Client: What surface does the binder cover on this target, a Sel1 repeat family protein from Gammaproteobacteria?

Consultant: It spans several helices and their loops, where aromatic and aliphatic side chains mix with polar ones. All structures and binding effects here are computed, and none has been checked by experiment.

Client: The target sequence is: MTESISEDDMLLASGIAAFEAKEFRRAWQLLQPLSDRSSADAQYRCAIMLQNGLGVVADAEAAAALMSAAAVQGSGLAQHSLGIMNLFGEGVAQNTPEAIRLLELAGESGLAGAWSTLGMIYNEGQGIEPDKALARKYYTKAGFDPDEFV

The starting minibinder is: SNMMKLFKHFAKGVHYYFKKIKEAKSKEEKEFWKESLRQYREDNAFIFAFSSVGKEFKKLSKEIDKVLAEN

Backbone model:
């Protein structure tokens, strides 16, 4: 018998609520099975828990793998986080071109925070040659006045 | 640390929104900037999970809650 999609939706909502309440052992119990069933929202949060040892033993490589699975499904939040992981070499080899690619995908999906991160990368030359004109363009995409940041 | 650099940059963005909310001249403009801040916070929510910035993030998060609750 096919279970209602509302049951998985209810479990997901409960797992997210536990995560937001910082009840990480409970969040893992609720979210980990949904992550195994390719829920991008669950994969994203399980990746955060693995990255930082929240309710589970920390495992940065497993965190990056789950974040990548969520990012491939089009999760802008996972694309932003995975971009940062690539930028700093956390759980994956450091790779600035890949970080920029992921951050642009996240920004195009509507995350102003991803555009702001791209602004920082070019403004400070984080893993790439600084480019203030490009930094200003990204800060403008983020909705900021670039004079406040550059 | 790398994560502290990211947190400080995030905080600079939060303070930009605090300024815009404070300077808003209409209810509609104030609500626009509050919604922009809510979205910016969500876009960067993963930062709270890093222990190296956890105390600083909790402090800033409380300030954000206070500003969003003000009329």
């Amino acid at each position: 018998m096919t279970e209602s999609i509302s049951e998985d939706d209810m479990l997901l909502a409960s797992g997210i609520a536990a995560f937001e309440a910082k009840e990480f052992r409970r969040a893992w119990q609720l979210l980990q099975p949904l992550s195994d069933r390719s829920s991008a929202d669950a994969q994203y949060r399980c990746a955060i828990m693995l990255q930082n040892g929240l309710g589970v033993v920390a495992d940065a490589e497993a965190a990056a793998a789950l974040m990548s699975a969520a990012a491939v499904q089009g999760s802008g939040l996972a694309q932003h986080s995975l971009g940062i992981m690539n930028l700093f070499g956390e759980g994956v080899a450091q790779n600035t071109p890949e970080a920029i690619r992921l951050l642009e995908l996240a920004g195009e999906s509507g995350l102003a925070g991803a555009w702001s991160t791209l602004g920082m990368i070019y403004n400070e030359g984080q893993g790439i040659e600084p480019d203030k004109a490009l930094a200003r363009k990204y800060y403008t995409k983020a909705g900021f006045d670039p004079d406040e940041f550059v | 640390s790398n994560m502290m650099k990211l947190f400080k940059h995030f905080a600079k963005g939060v303070h930009y929104y605090f300024k815009k909310i404070k300077e808003a001249k209409s209810k509609e403009e104030k609500e626009f900037w509050k919604e922009s801040l809510r979205q910016y916070r969500e876009d960067n929510a993963f930062i709270f999970a890093f222990s190296s910035v956890g105390k600083e993030f909790k402090k800033l998060s409380k300030e954000i809650d206070k500003v969003l609750a003000e009329n």

How do they meet?

Consultant: The binder's first helix runs from the target's Phe88 and Met120 to its Phe144 and Phe149. The second helix and following loop reach across the target's His80 toward its Phe19 and Asn52. Every mutation is in the binder, and each trial is compared with the current lead, initially this design.

Client: What is the expected effect of asparagine 2 to phenylalanine, lysine 5 to arginine, tyrosine 17 to leucine and tyrosine 40 to alanine?

Consultant: Little change in binding is expected. Phe2 spreads from the target's Phe88 onto Leu87 and Met120, and Arg5 forms a salt bridge with its Glu124. Leu17 still meets the target's Phe144, but Ala40 loses that contact, and the binder's Asp43 loses its hydrogen bonds. Gains and losses may cancel.

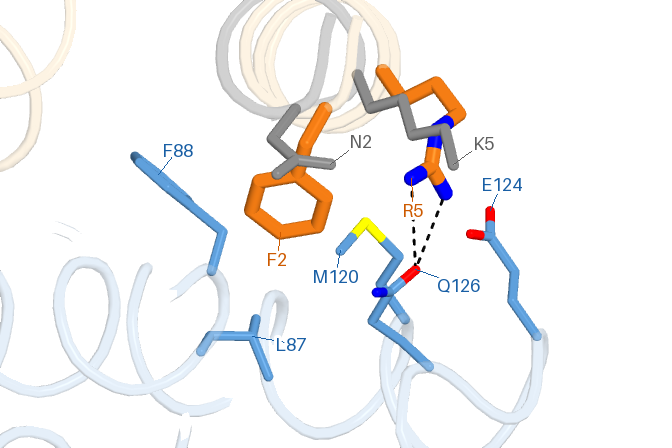
Asparagine 2 to phenylalanine and lysine 5 to arginine near the target's Phe88 and Glu124, with old side chains gray, new ones orange and target residues blue. Throughout, dashed lines are the polar contacts of just the one model drawn; only those that persist from model to model count as bonds in the text.

Client: Do methionine 3 to leucine and phenylalanine 50 to lysine tend to improve or spoil binding?

Consultant: They tend to spoil it in the predictions. Position 3 contributes little contact either way. Loop residue 50 leaves the target's Gln51 and Asn52 for Phe19, Phe24 and a salt bridge with Glu20, which apparently cannot offset losing the ring and some of the binder's Asp43 hydrogen bonds.

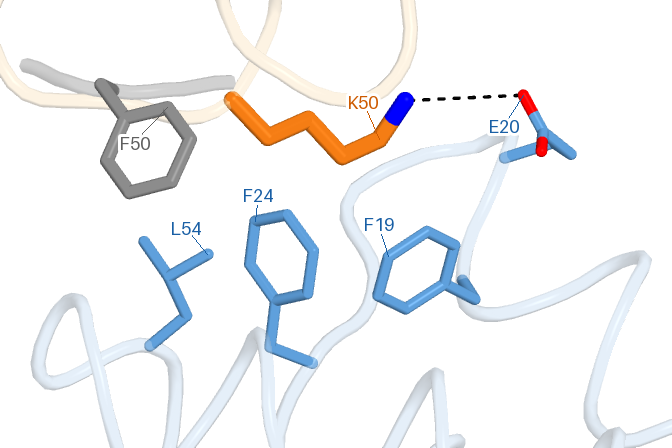
Phenylalanine 50 to lysine near the target's Phe19, Glu20 and Phe24, with the old binder superimposed on the new pose.

Client: Do histidine 9 to phenylalanine and lysine 12 to tryptophan give better affinity?

Consultant: No, predicted affinity is much poorer. Both new rings reach the target's Met120, but His9's hydrogen bond to the target's Tyr139 disappears. Position 9 may need a polar ring, though the tryptophan could share the blame.

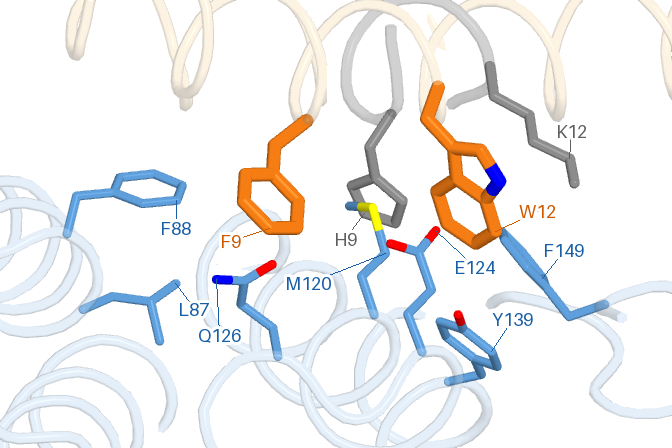
Histidine 9 to phenylalanine and lysine 12 to tryptophan near the target's Met120, Tyr139 and Phe149.

Client: Is glycine 13 to lysine with phenylalanine 50 to glutamine a gain-of-binding variant?

Consultant: No, it loses heavily in modelled binding. Gly13 only grazes the target's Phe144 and Phe149, while lysine lies against both, perhaps at the cost of burying a charge. Gln50 moves to the target's Phe24 and Leu54, offering them less hydrophobic surface than a ring could.

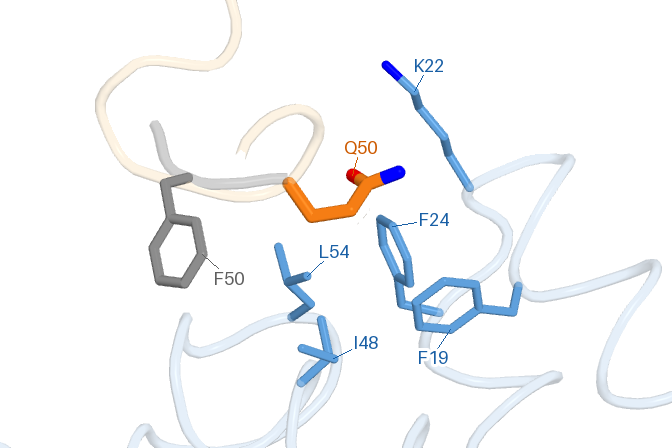
Phenylalanine 50 to glutamine near the target's Phe24 and Leu54, with the old binder superimposed on the new pose.

Client: With lysine 5 to aspartate, aspartate 43 to arginine, phenylalanine 48 to leucine and phenylalanine 50 to tyrosine, does binding exceed, match or fall short of the current lead's?

Consultant: It is predicted to fall far short. No reliable bound arrangement emerges, so contacts cannot explain it. Arginine may fit poorly where Asp43 hydrogen-bonds to the target's Ala112 and Gly113 backbone.

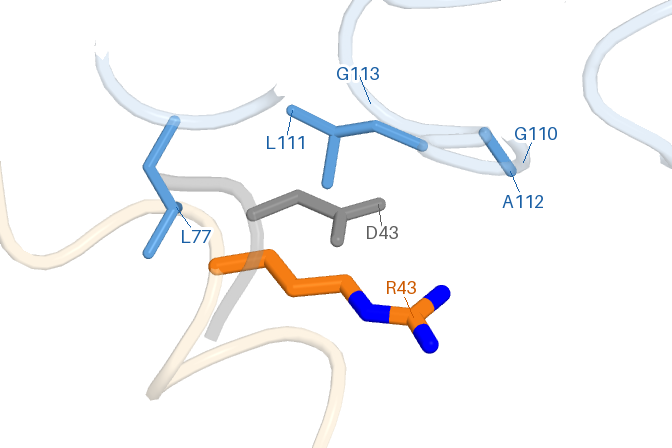
Aspartate 43 to arginine near the target's Leu111, Ala112 and Gly113.

Client: What should I expect from tyrosine 17 to isoleucine, phenylalanine 48 to tyrosine, phenylalanine 50 to tryptophan and serine 51 to threonine?

Consultant: Essentially unchanged binding is expected. Ile17 keeps the target's Phe144, Tyr48 trades its Phe19 for Lys22, Trp50 stays against its Gln51, and Thr51 remains peripheral. These positions seem to tolerate such substitutions.

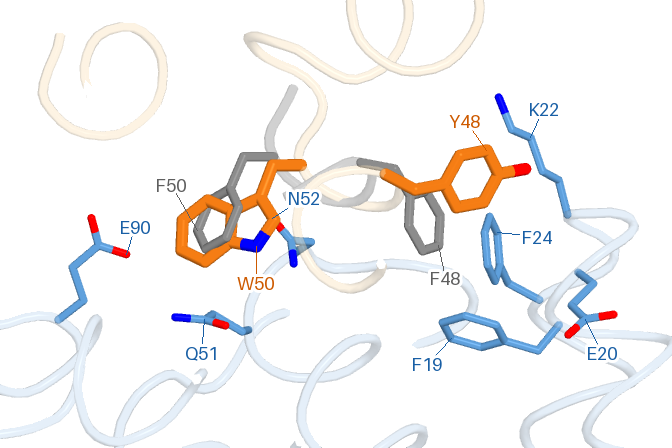
Phenylalanine 50 to tryptophan and phenylalanine 48 to tyrosine near the target's Lys22, Gln51 and Glu90.

Client: Do leucine 6 to glutamate, aspartate 43 to glutamate, and phenylalanines 48 and 50 to leucine help or hurt?

Consultant: They hurt predicted binding. Glu43 preserves the aspartate's hydrogen bonds, but both new leucines give up contacts. Glu6 loses the target's Met120 and puts a charge against its Ile84 and Phe88, probably a poor match.

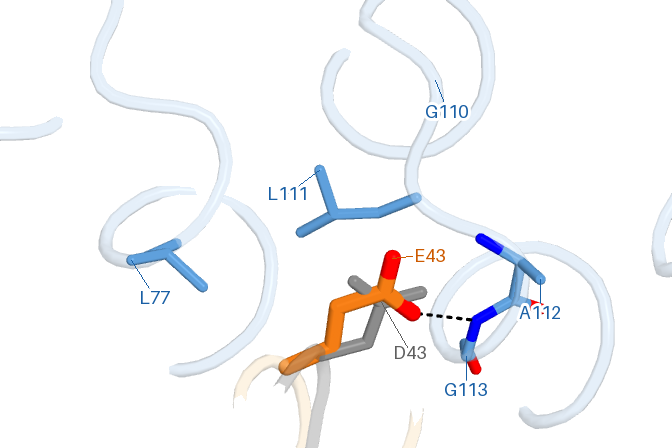
Aspartate 43 to glutamate near the target's Leu77, Ala112 and Gly113.

Client: Do glycine 13 to methionine and alanine 49 to lysine raise affinity?

Consultant: Yes, predicted affinity is better, and both carry forward into the current lead. Met13 fills space that glycine leaves beside the target's Ser116, Tyr139, Phe144 and Phe149. Lys49 loses the target's Asn52, and the binder's Asp43 loses its hydrogen bonds. Flexible, uncharged packing at 13 is the likelier benefit, though the mutations are not separated.

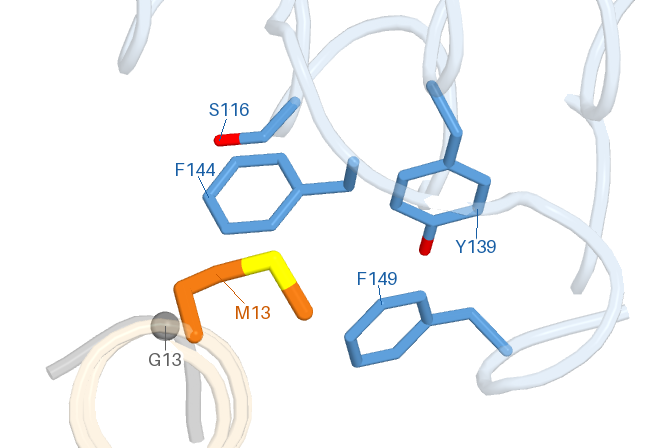
Glycine 13 to methionine among the target's Ser116, Tyr139, Phe144 and Phe149.

Client: Is there a gain from lysine 5 to leucine, tyrosine 16 to glutamate, lysine 19 to glutamine and aspartate 43 to alanine?

Consultant: No, a large loss is predicted, and the binder shifts. Lys5's hydrogen bond to the target's Gln126 goes, as does Lys19's salt bridge to its Glu148. Glu16 brings a like charge near that same glutamate, which probably repels it.

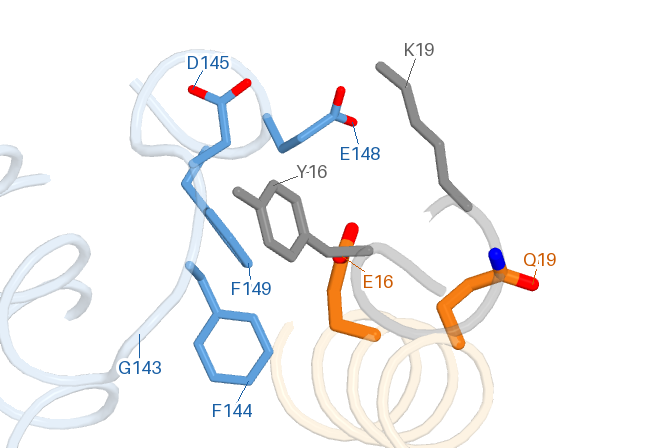
Tyrosine 16 to glutamate and lysine 19 to glutamine near the target's Asp145 and Glu148.

Client: Where do leucine 6 to arginine, lysine 19 to leucine, tyrosine 40 to histidine and phenylalanine 50 to leucine stand against the current lead?

Consultant: Far short of it in computed binding. Arg6 loses the target's Phe88 and Met120, Leu19 the salt bridge, His40 the hydrogen bond to the target's Ser116, and Leu50 the contact with its Phe24. With losses everywhere, no single culprit stands out.

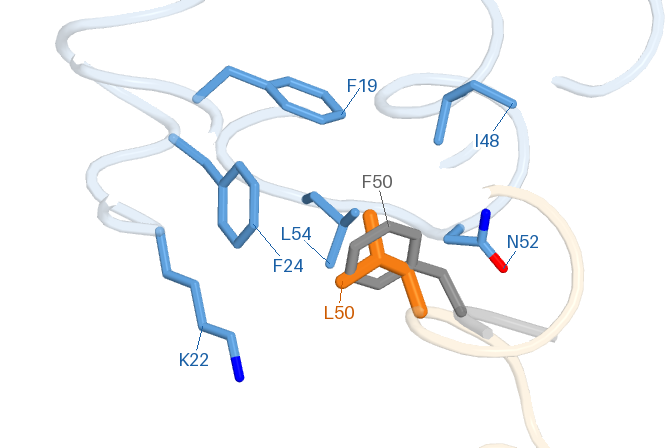
Phenylalanine 50 to leucine near the target's Phe19, Phe24 and Leu54.

Client: What is expected of tyrosine 16 to serine, tyrosine 17 to tryptophan, aspartate 43 to methionine and phenylalanine 46 to valine?

Consultant: Greatly diminished binding is expected. The last three keep their target partners. Ser16 hydrogen-bonds to the target's Glu148 but loses tyrosine's packing and backbone hydrogen bond at its Asp145, suggesting that the ring's reach matters.

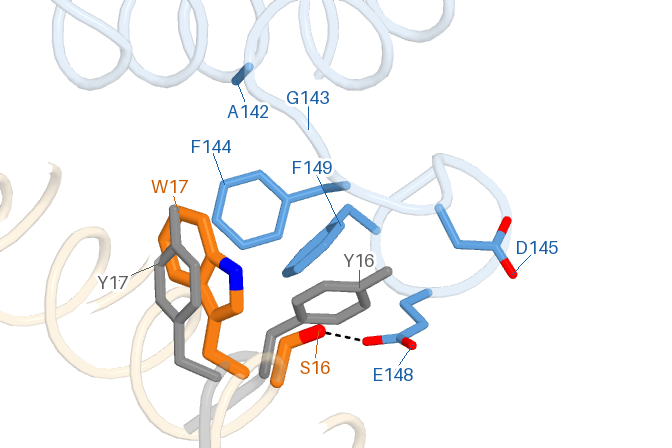
Tyrosine 16 to serine and tyrosine 17 to tryptophan near the target's Phe144, Asp145 and Glu148.

Client: Does changing lysine 12 and tyrosine 16 to isoleucine improve or spoil binding?

Consultant: It spoils modelled binding badly. Ile12 loses the target's Phe149, while Ile16 keeps Phe144 and Phe149 but misses Asp145 and Glu148. Hydrophobicity alone seems insufficient here.

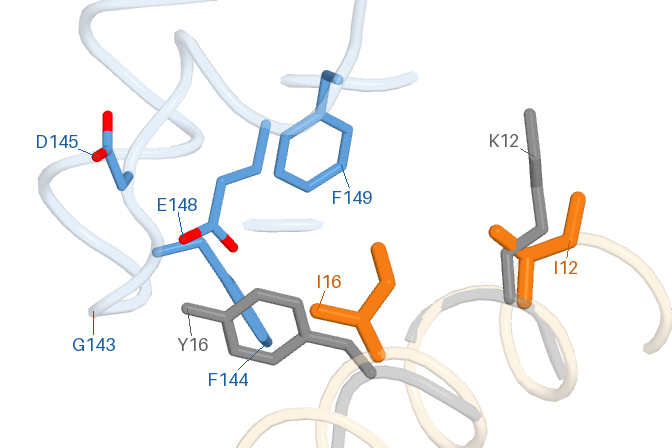
Tyrosine 16 and lysine 12 to isoleucine near the target's Phe144, Asp145 and Phe149.

Client: Is affinity better with lysine 5 to valine, leucine 6 to isoleucine, methionine 13 to leucine and aspartate 43 to serine?

Consultant: No, it is predicted to be far poorer. Ile6 keeps its partners and Ser43 gains a hydrogen bond to the target's Gly113, but Val5 loses the one to Gln126. Leu13 misses the target's Ser116 and Tyr139, perhaps for lack of methionine's length.

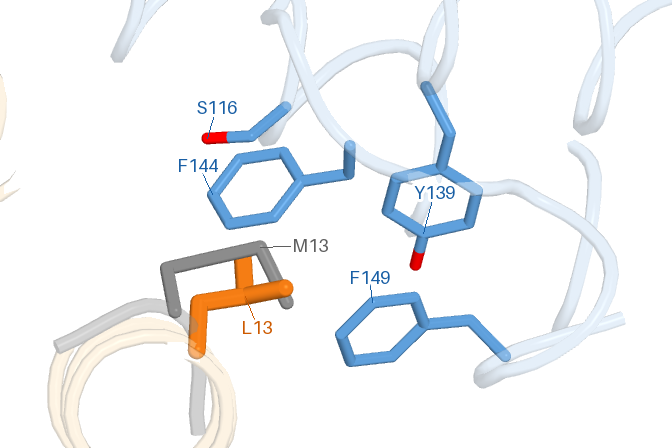
Methionine 13 to leucine near the target's Ser116, Tyr139, Phe144 and Phe149.

Client: Do leucine 6 to phenylalanine, tyrosine 40 to histidine, phenylalanine 46 to arginine and phenylalanine 50 to isoleucine gain binding?

Consultant: No, predicted binding drops sharply and the binder changes position. Phe6 loses the target's Ile84, His40 only brushes its Ser116, and neither Arg46 nor Ile50 holds its Phe19. The altered shapes may disturb the whole fit.

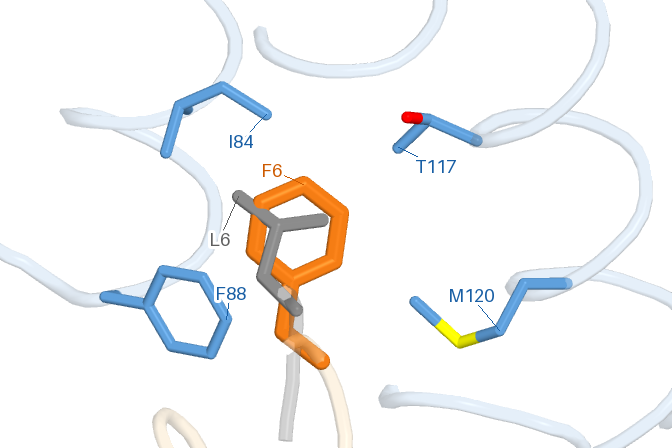
Leucine 6 to phenylalanine near the target's Ile84, Phe88 and Met120.

Client: How do alanine 45 to valine, phenylalanine 46 to asparagine, phenylalanine 48 to leucine and serine 61 to aspartate compare with the current lead?

Consultant: They retain its predicted binding, so the lead stays. Only position 46 touches the target steadily. Asparagine gives up the target's Phe19 but hydrogen-bonds to its Tyr44 and meets Ile48, apparently a fair exchange.

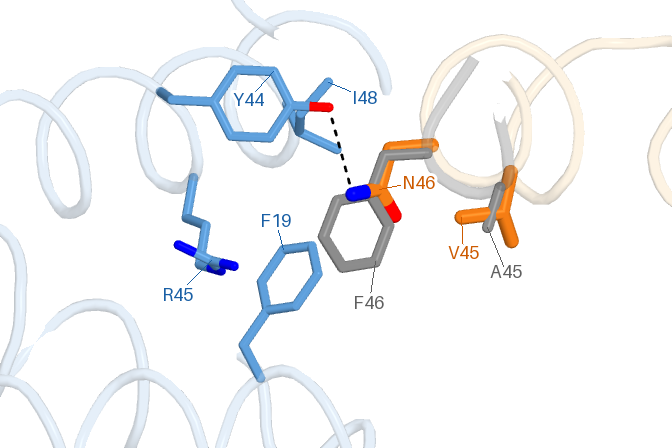
Phenylalanine 46 to asparagine and alanine 45 to valine near the target's Phe19, Tyr44 and Ile48.

Client: What effect is expected from tyrosine 16 to lysine and phenylalanine 50 to tryptophan?

Consultant: Much weaker binding is expected. Trp50 largely preserves the loop's contacts. Lys16 forms a salt bridge with the target's Glu148 but abandons its Phe144 and Asp145, and the binder's His9 and Met13 lose the target's Tyr139. Charge pairing seems a poor substitute for the tyrosine.

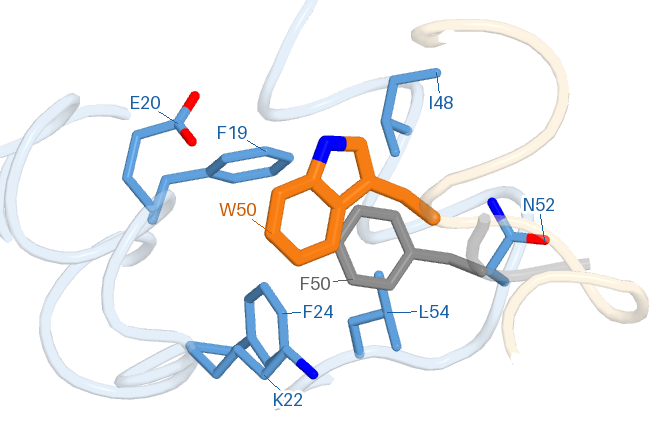
Phenylalanine 50 to tryptophan near the target's Phe19, Phe24 and Asn52.

Client: Do phenylalanine 32 to tyrosine, glutamine 39 to lysine, asparagine 44 to tryptophan and phenylalanine 48 to leucine tend to help or hurt?

Consultant: They improve predicted binding, and all carry forward into the current lead. Asn44 only skims the target, whereas Trp44 rests against its His80, Ile84, Gly113 and Thr117. The binder's His9 switches its hydrogen bonding from the target's Tyr139 to Ser116. The other mutations make no lasting contact, so the broad indole ring is the probable, though unisolated, cause.

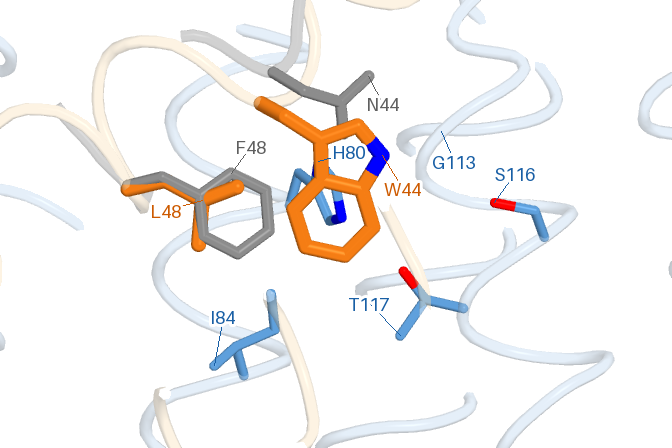
Asparagine 44 to tryptophan and phenylalanine 48 to leucine, with the target's His80, Ile84 and Thr117.

Client: Do leucine 6 to methionine, aspartate 43 to lysine, phenylalanine 50 to aspartate and serine 51 to asparagine give better affinity?

Consultant: No, computed affinity is much poorer. Asp43's hydrogen bonds, present again in the current lead, vanish with lysine. Met6 loses the target's Ile84, and Asp50 its Phe19, Phe24 and Ile48, a hydrophobic patch unlikely to welcome a carboxylate.

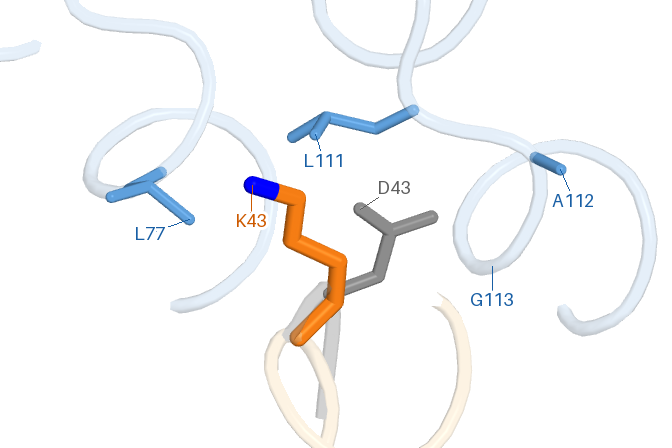
Aspartate 43 to lysine near the target's Leu111, Ala112 and Gly113.

Client: Is tyrosine 40 to lysine with aspartate 43 to serine a gain-of-binding variant?

Consultant: No, a large loss is predicted. Lys40 keeps only the target's Phe144 and Ser43 only its Leu111. Both lose their hydrogen bonds, and the binder's Trp44 slips off the target's Ile84, suggesting that these neighbours seat the second helix together.

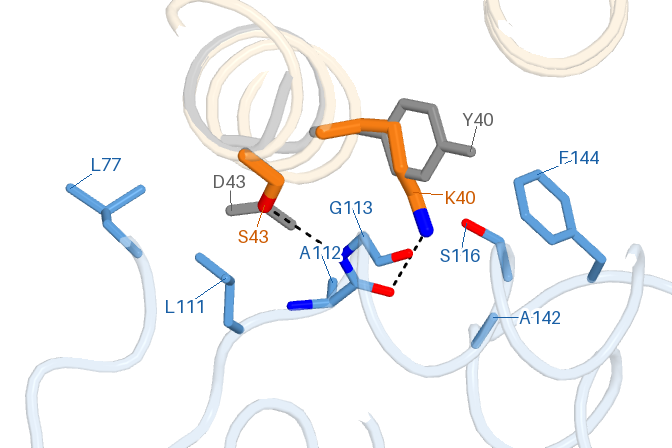
Tyrosine 40 to lysine and aspartate 43 to serine near the target's Leu111, Ser116 and Phe144.

Client: Which design is best overall?

Consultant: The one combining Met13 and Lys49 with Tyr32, Lys39, Trp44 and Leu48. It is predicted to bind far better than the starting design, with a confidently modelled interface.

Its sequence is: SNMMKLFKHFAKMVHYYFKKIKEAKSKEEKEYWKESLRKYREDWAFILKFSSVGKEFKKLSKEIDKVLAEN

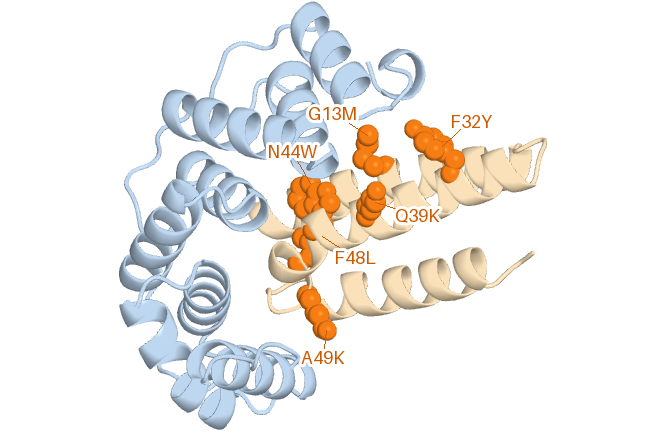
The final complex, with the target pale blue, the binder pale orange and side chains that differ from the start as orange spheres.

Client: What does this target want from a binder?

Consultant: The predictions favor filling gaps with uncharged side chains: methionine at 13 against the target's Tyr139, Phe144 and Phe149, and tryptophan at 44 against its His80 and Ile84. They also favor keeping Leu6 on the target's hydrophobic patch around Phe88, His9 by its Ser116, Tyr16 across its Phe144 to Phe149 stretch, Lys19 by its Glu148, and an aromatic ring at 50.

Tyr40 and Asp43 supply hydrogen bonds around the target's Ala112 to Ser116, although losing them is not always costly. Positions 17, 46 and 48 appear more forgiving. The predictions argue against replacing Tyr16, putting charges at 6, 13 or 50, or making 43 positive, bearing in mind that every trial changes several residues together.